# A helical minibinder at the methionine-rich face of a serine kinase

The site posed a mixed chemical problem: exposed, flexible methionines lay near positively charged arginines, so a binder faced both a greasy surface and groups that are costly to shield from water. The target was a serine kinase from Alphaproteobacteria, possibly a single domain of it. All structures and binding outcomes here are computational predictions, and none comes from an assay.

Target sequence: MSHPDDTAPADGELRRTATITNQRGLHARASAKFVKLVATFDAEISVRRGESVVSGESIMGLMMLAAGPGTTVELRAMGVQADAAMAALLDLINRKFDEE

Starting binder, 87 residues: MKELLYKLIREVLKILAKYDPSDEWVKEIYERFDKFVKSDEGDYEDDFYRLLDLIEEYLEKNDIDEKAREKIMFLMDLVIIIYLEEN

Here is the predicted structure of the unmutated complex.
């Protein structure tokens, strides 16, 4: 049962699912790349795995999600550059954080 | 700002050492920190991220007091904020 809109997002909040495919998953270096990219946008980013939601600005938070290869996460974006941030973050994940 | 960064990491290490100062994990974290402090510009970033990975692995694999865990997480978030502002 996966409807794109199972939960009502906050007003103006984008939500997209992404699958982690790099070998090391959201380890420190990958999480740092994520956070550095987030910092270039005027947008508020969070990431959910299961019942855990962490700030897209916290490297330790992202690491503690323990999102290894094959793990699905939900990206949430809000703010004036939410669309651009979402597209950039999905691209980073699809490029496997520029690593194996 | 480097002095503040190192001071905060040392506070994390003091917390870890209280649980088992002879633990191979704690010893390895100290050795990785020493490497990071002695890093020249070329290896600095890599040594920092390896230190972060090792601390996270310790927290994931070891059952430490929840208040201590929360303090370590808070201190490491500050460390990372400072590091990213400088780099």
């Amino acid at each position: 049962m996966s409807h794109p809109d199972d939960t009502a997002p906050a007003d103006g909040e984008l939500r997209r699912t992404a699958t982690i495919t790099n070998q090391r998953g959201l380890h420190a270096r990958a999480s740092a790349k994520f956070v550095k990219l987030v910092a270039t946008f005027d947008a508020e980013i969070s990431v959910r795995r299961g019942e855990s939601v962490v700030s897209g600005e916290s490297i330790m938070g992202l690491m503690m999600l323990a999102a290894g290869p094959g793990t699905t996460v939900e990206l949430r974006a809000m703010g004036v550059q939410a669309d651009a941030a979402m597209a950039a973050l999905l691209d980073l994940i699809n490029r496997k954080f520029d690593e194996e | 700002m480097k002095e503040l960064l190192y001071k905060l990491i040392r506070e994390v290490l003091k917390i870890l050492a209280k649980y088992d100062p002879s633990d191979e994990w704690v010893k390895e974290i100290y050795e990785r920190f020493d490497k990071f402090v002695k890093s020249d510009e070329g290896d600095y970033e890599d040594d920092f991220y390896r230190l972060l990975d090792l601390i996270e692995e310790y927290l994931e694999k070891n059952d430490i007091d929840e208040k201590a865990r929360e303090k370590i997480m808070f201190l490491m978030d500050l460390v990372i904020i400072i590091y990213l502002e400088e780099n």

In the starting model, binder helix 3 formed salt bridges from D46 to target R29 and from D53 to target R24. Its Y49 and L52 lay against target A28, and its E56 against target M63 and M64. From helix 4, M73, M76 and I80 met target M60, D77 hydrogen-bonded to target S58, and L84 reached target K36. Each mutant was made from the best design so far and compared with it.

## The hydrophobic face and its borders

The first mutant, L52Y with L84N, was predicted to bind worse. Binder L52 had rested on target A28 and L84 on target K36, but the mutant could not be placed reliably. A bulkier ring at one site or a short polar amide at the other may have spoiled the packing.

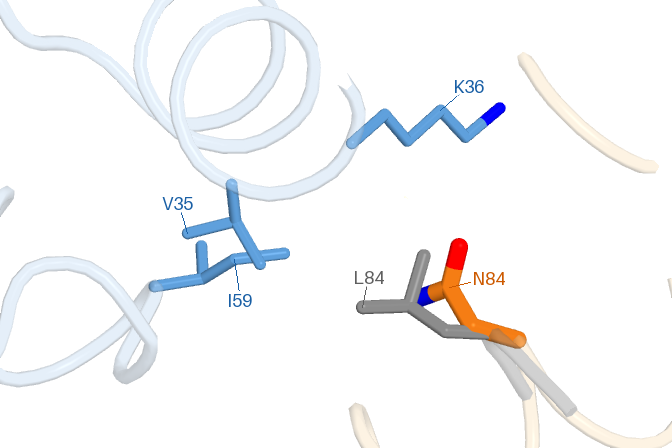
L84N overlaid on the earlier pose near target V35, K36 and I59, with the old side chain gray, the new one orange and target residues blue. Dashes in these pictures mark polar contacts in a single prediction; some don't hold up in repeat predictions, and the text doesn't count them.

E56V with R69A gave a predicted gain, and both changes were kept. On helix 3, V56 retained the glutamate's contacts with target M63 and M64 and added M60, while binder E60 came against M64. On helix 4, R69 had only grazed that methionine, and A69 made no lasting contact. Removing charge beside the methionines plausibly helped, although the two changes were not separated.

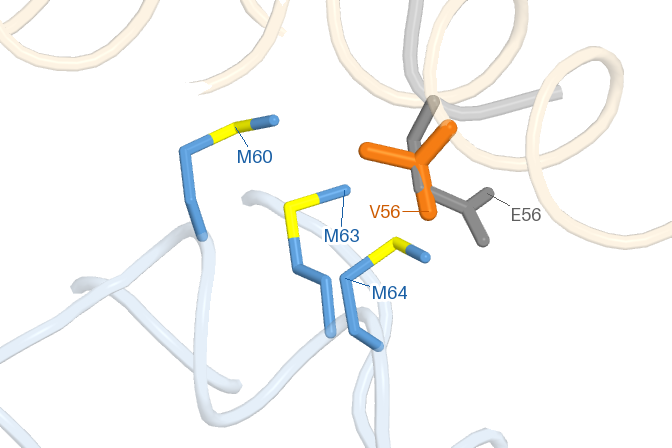
E56V beside target M60, M63 and M64.

L59V left predicted binding about the same and was not adopted. The shorter side chain on helix 3 only brushed target M64, where leucine had packed, suggesting that this contact contributed little.

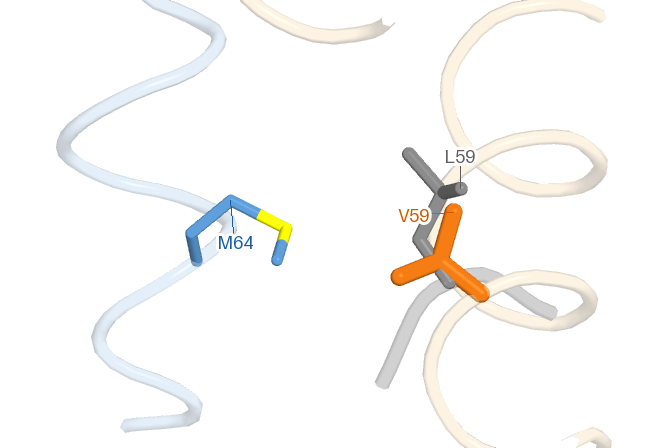
L59V beside target M64.

Y49N with D77I produced a large predicted loss. Binder Y49 had spanned target A28, R29 and A32, and D77 had lain against target M60; no dependable pose remained. Asparagine lacks the ring's broad surface and isoleucine the carboxylate's hydrogen bonding, so either could have been responsible.

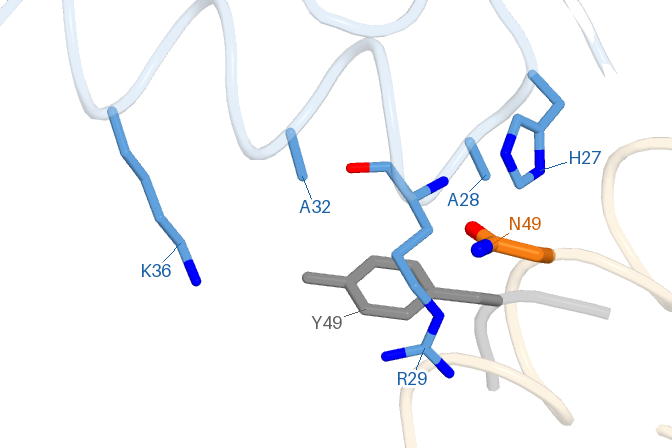
Y49N overlaid on the earlier pose near target H27, A28, R29, A32 and K36.

With L52D and L59K, the modelled interaction became much weaker and its geometry uncertain. These helix 3 leucines had covered target A28 and M64, respectively. Both replacements put charge against nonpolar surface, probably at a cost in lost hydration.

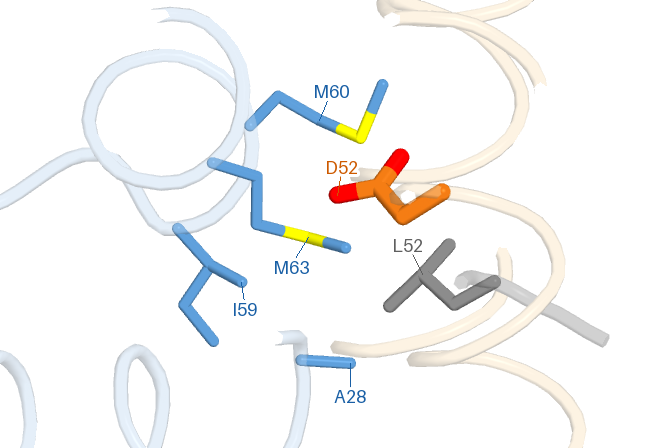
L52D overlaid on the earlier pose near target A28, I59, M60 and M63.

## The arginine edge and the adjoining methionines

E45R with D53E was expected to be a weaker binder. In the best design so far, binder E45 paired with target R29, while D53 paired with target R24, packed on A28 and hydrogen-bonded to its backbone. The mutant had no well-defined pose. E45R set like charges together and D53E lengthened an acid, but their effects could not be told apart here.

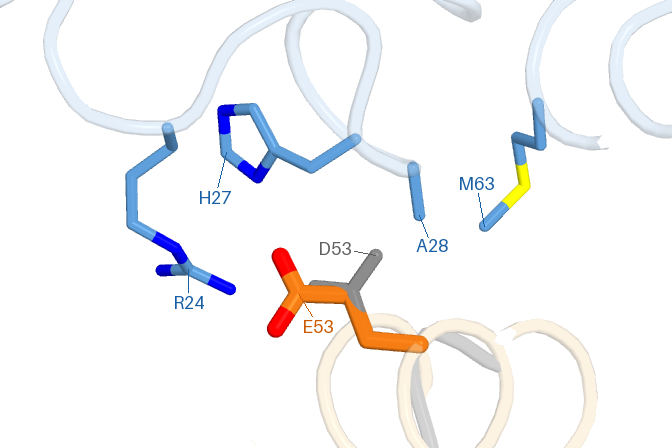
D53E overlaid on the earlier pose near target R24, H27, A28 and M63.

L52E with D53N was predicted to bind much worse, and its placement was unresolved. The first change introduced charge where leucine had met target A28. The second kept hydrogen-bonding capacity but removed the charge needed for the salt bridge to target R24.

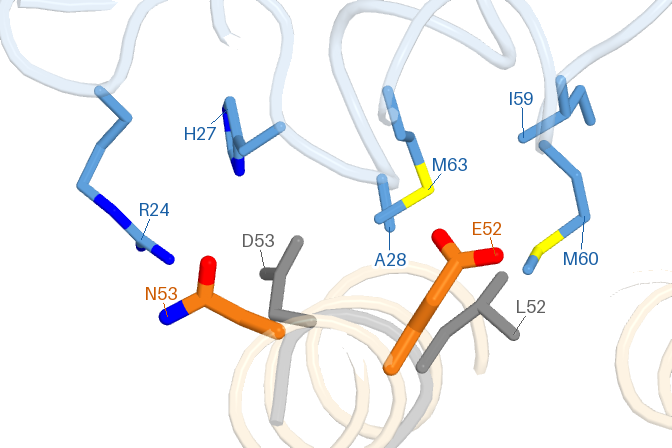
D53N and L52E overlaid on the earlier pose near target R24, H27, A28, I59, M60 and M63.

A large predicted loss also followed D53E with M76Q. Binder M76, on helix 4, had packed against target M60, a nonpolar partner that glutamine would be expected to suit less well. Without a trustworthy pose, it was unclear whether the longer acid still reached target R24.

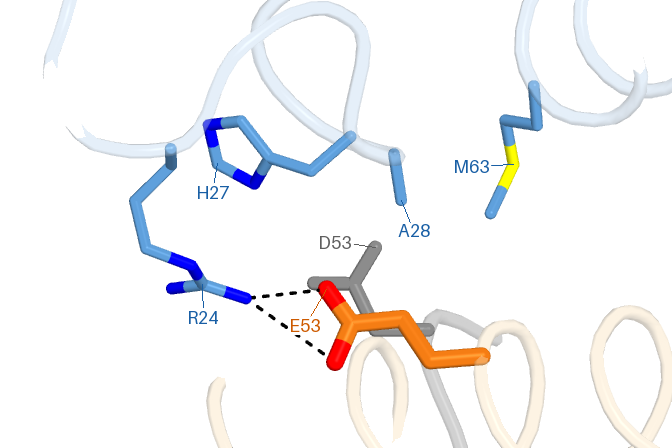
D53E near target R24, H27, A28 and M63.

V56F made no appreciable difference to predicted binding, so valine stayed. The ring contacted target M63 and M64 but not M60, and binder L59 and E60 both lost contact with M64. The added bulk may simply have replaced packing that its neighbors had supplied.

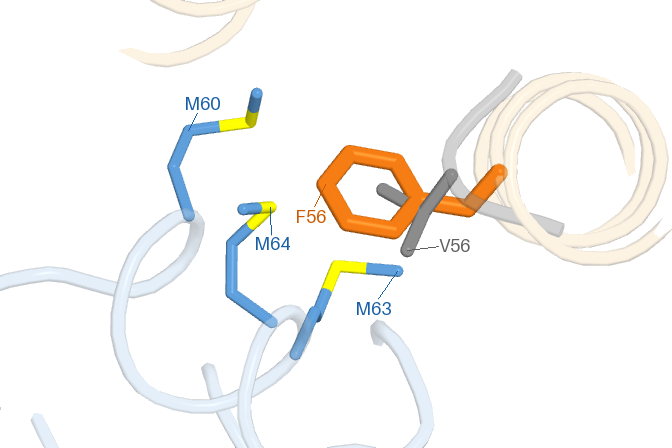
V56F beside target M60, M63 and M64.

E45K alone weakened the modelled interaction. It replaced the acid facing target R29 with a positive side chain, and the binder no longer docked convincingly. Like the earlier mutant containing E45R, this was consistent with a preference for negative charge there.

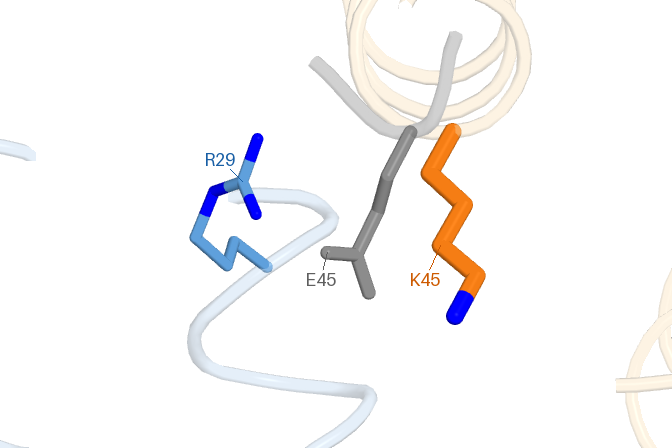
E45K near target R29.

D53I with M76Y was expected to be a far weaker binder. Isoleucine could supply neither the salt bridge to target R24 nor the side-chain hydrogen bond to the backbone of target A28, and tyrosine may have crowded target M60. No reliable complex emerged to distinguish these explanations.

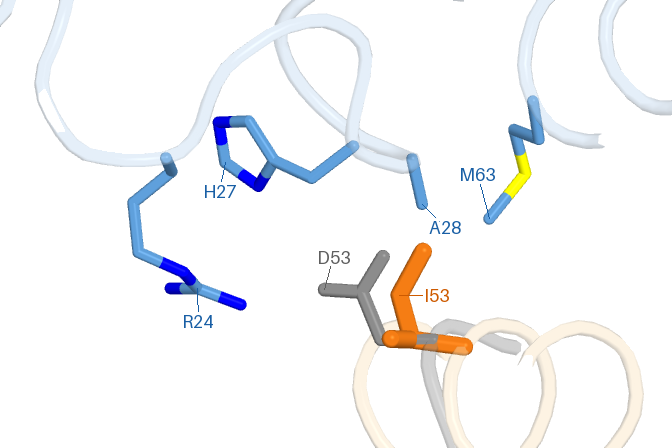
D53I overlaid on the earlier pose near target R24, H27, A28 and M63.

## Helix 4 and the surface around target S58 to M64

E60L with M76G was predicted to bind better and became the best design so far. Binder L60 packed on target M64 as the glutamate had, but without its charge. G76 scarcely reached target M60, while neighboring D77 gained packing on target S58 and a hydrogen bond to the backbone of target I59. Removing the methionine side chain may have let helix 4 settle closer, though neither change was tested alone.

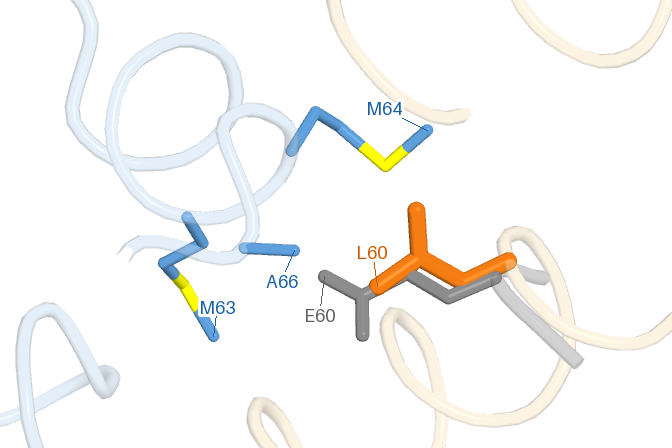
E60L beside target M63, M64 and A66.

Y49V with G76Y led to a large predicted loss, with no settled binding mode. Valine removed the ring that had covered target A28, R29 and A32, while tyrosine added bulk where glycine had just skimmed target M60. Both positions had been altered in earlier losing pairs, but again the cause was not isolated.

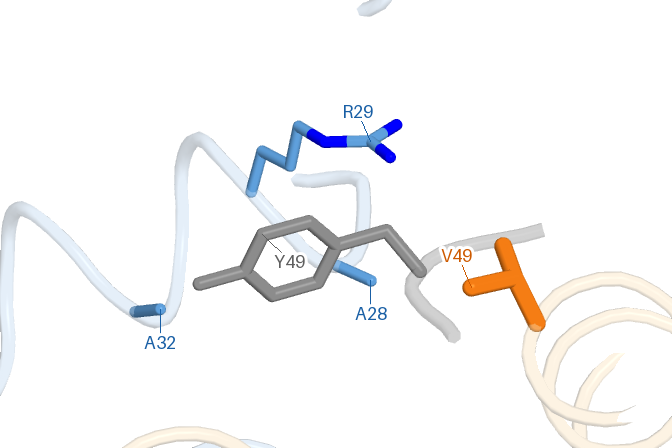
Y49V near target A28, R29 and A32.

The modelled interaction weakened with L59E and D77E. Binder E59 still lay on target M64, now placing a charge there. E77 kept aspartate's hydrogen bond to target S58 and its packing on S58 and M60, but lost the bonds to the backbone of target I59 and M60. Binder L84 also parted from target K36.

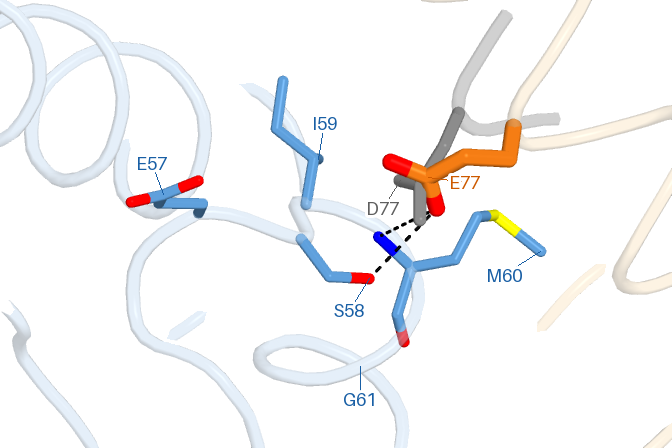
D77E beside target E57, S58, I59, M60 and G61.

L59Y with D77E was likewise predicted to bind worse. Here E77 preserved the backbone hydrogen bonds, Y59 packed on target M64, and binder V56 regained contact with that methionine. The contacts therefore did not explain the loss. The shared D77E change suggested that the shorter acid fitted better, but did not establish it.

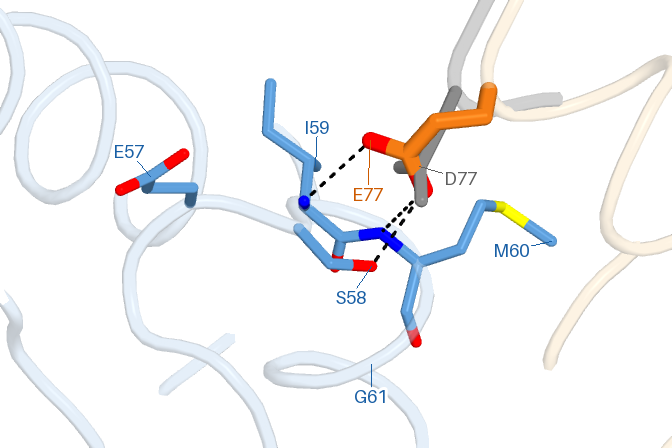
D77E near target E57, S58, I59, M60 and G61.

I80F gave a large predicted gain and was carried forward. On helix 4, isoleucine had contacted target I59 and M60; phenylalanine kept I59, gave up M60 and reached A32 and V35. The larger ring appeared to fill a nonpolar area that isoleucine could not span. Elsewhere, binder D53 took over from L52 in packing on target A28, and V56 met target M64.

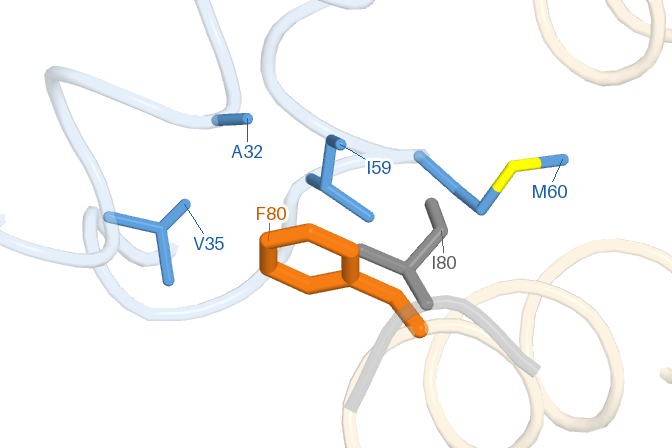
I80F beside target A32, V35, I59 and M60.

## The charged contacts and peripheral positions

E45V with I72V was predicted to bind much worse, and its orientation on the target was uncertain. Binder E45 had both packed on and paired with target R29, whereas I72, on helix 4, had only grazed target M60. The missing salt bridge was a plausible cause, although I72V may have contributed.

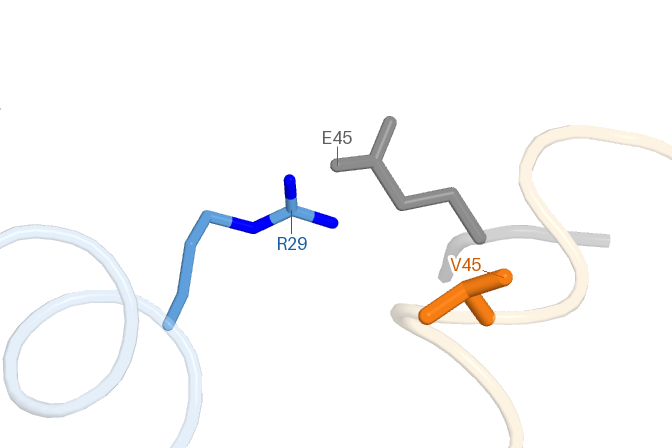
E45V overlaid on the earlier pose near target R29.

With L60F and I72P, the modelled interaction became far weaker. Binder F60 retained leucine's contacts with target M64 and A66, P72 lost a marginal contact with target M60, and binder R50 no longer lay near the like charge of target R24. These shifts did little to explain the result. Proline, which lacks a backbone amide hydrogen, may have disrupted helix 4.

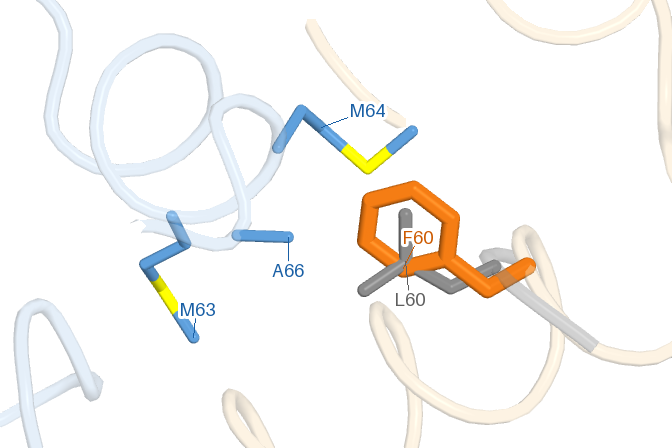
L60F beside target M63, M64 and A66.

L4Q with D53E was expected to be a stronger binder, and both changes were retained. Position 4, on helix 1, had no steady target contact before or after. E53 preserved the salt bridge to target R24 and the packing and backbone bond at A28, and added a hydrogen bond to target H27. Binder I55 gained contact with target M60, R50 no longer sat close to target R24, and L60 left target A66.

The extra reach of glutamate offered a reasonable explanation, but an indirect effect of L4Q could not be excluded. D53E had also appeared in two losing mutants, so its partner changes or the surrounding interface probably mattered.

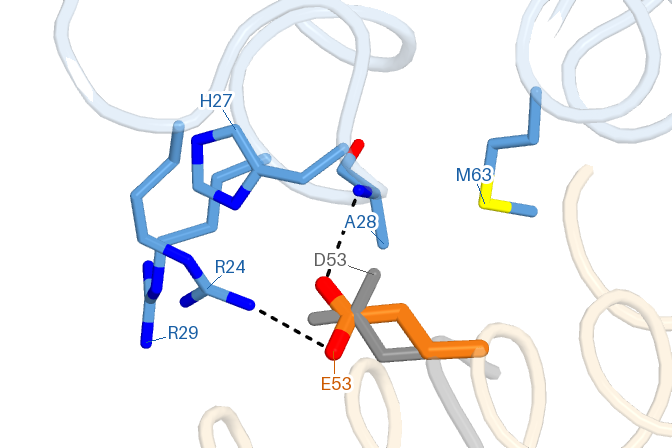
D53E beside target R24, H27, A28, R29 and M63.

## The complete interface

This mutant was the best design overall, carrying L4Q, D53E, E56V, E60L, R69A, M76G and I80F. It was predicted to bind far better than the starting design, with a confidently modelled interface.

Final binder: MKEQLYKLIREVLKILAKYDPSDEWVKEIYERFDKFVKSDEGDYEDDFYRLLELIVEYLLKNDIDEKAAEKIMFLGDLVFIIYLEEN

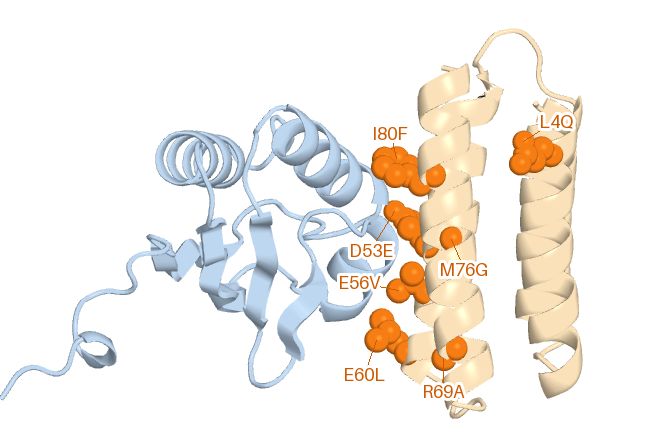
The final complex, with the target pale blue, the binder pale orange and side chains that differ from the start as orange spheres.

The predictions favored a nonpolar face bordered by well-placed acids. Binder E45 and D46 faced target R29, and an acid at binder position 53 faced target R24, with glutamate also reaching H27. Binder D77 hydrogen-bonded to target S58 and the backbone of I59 and M60.

For packing, the clearest preference was for phenylalanine at binder position 80, against target A32, V35 and I59. Binder Y49 covered target A28, R29 and A32, and L84 met target K36. The target methionines were served by binder I55, V56, L59, L60 and M73, with no predicted benefit from a ring at 56.

The predictions argued most directly against positive charge at binder position 45. On the less certain evidence of paired changes, they also disfavored losing the acid at 45 or 53, shrinking Y49, replacing D77, and introducing charge at 52 or 59, tyrosine or glutamine at 76, or proline within helix 4.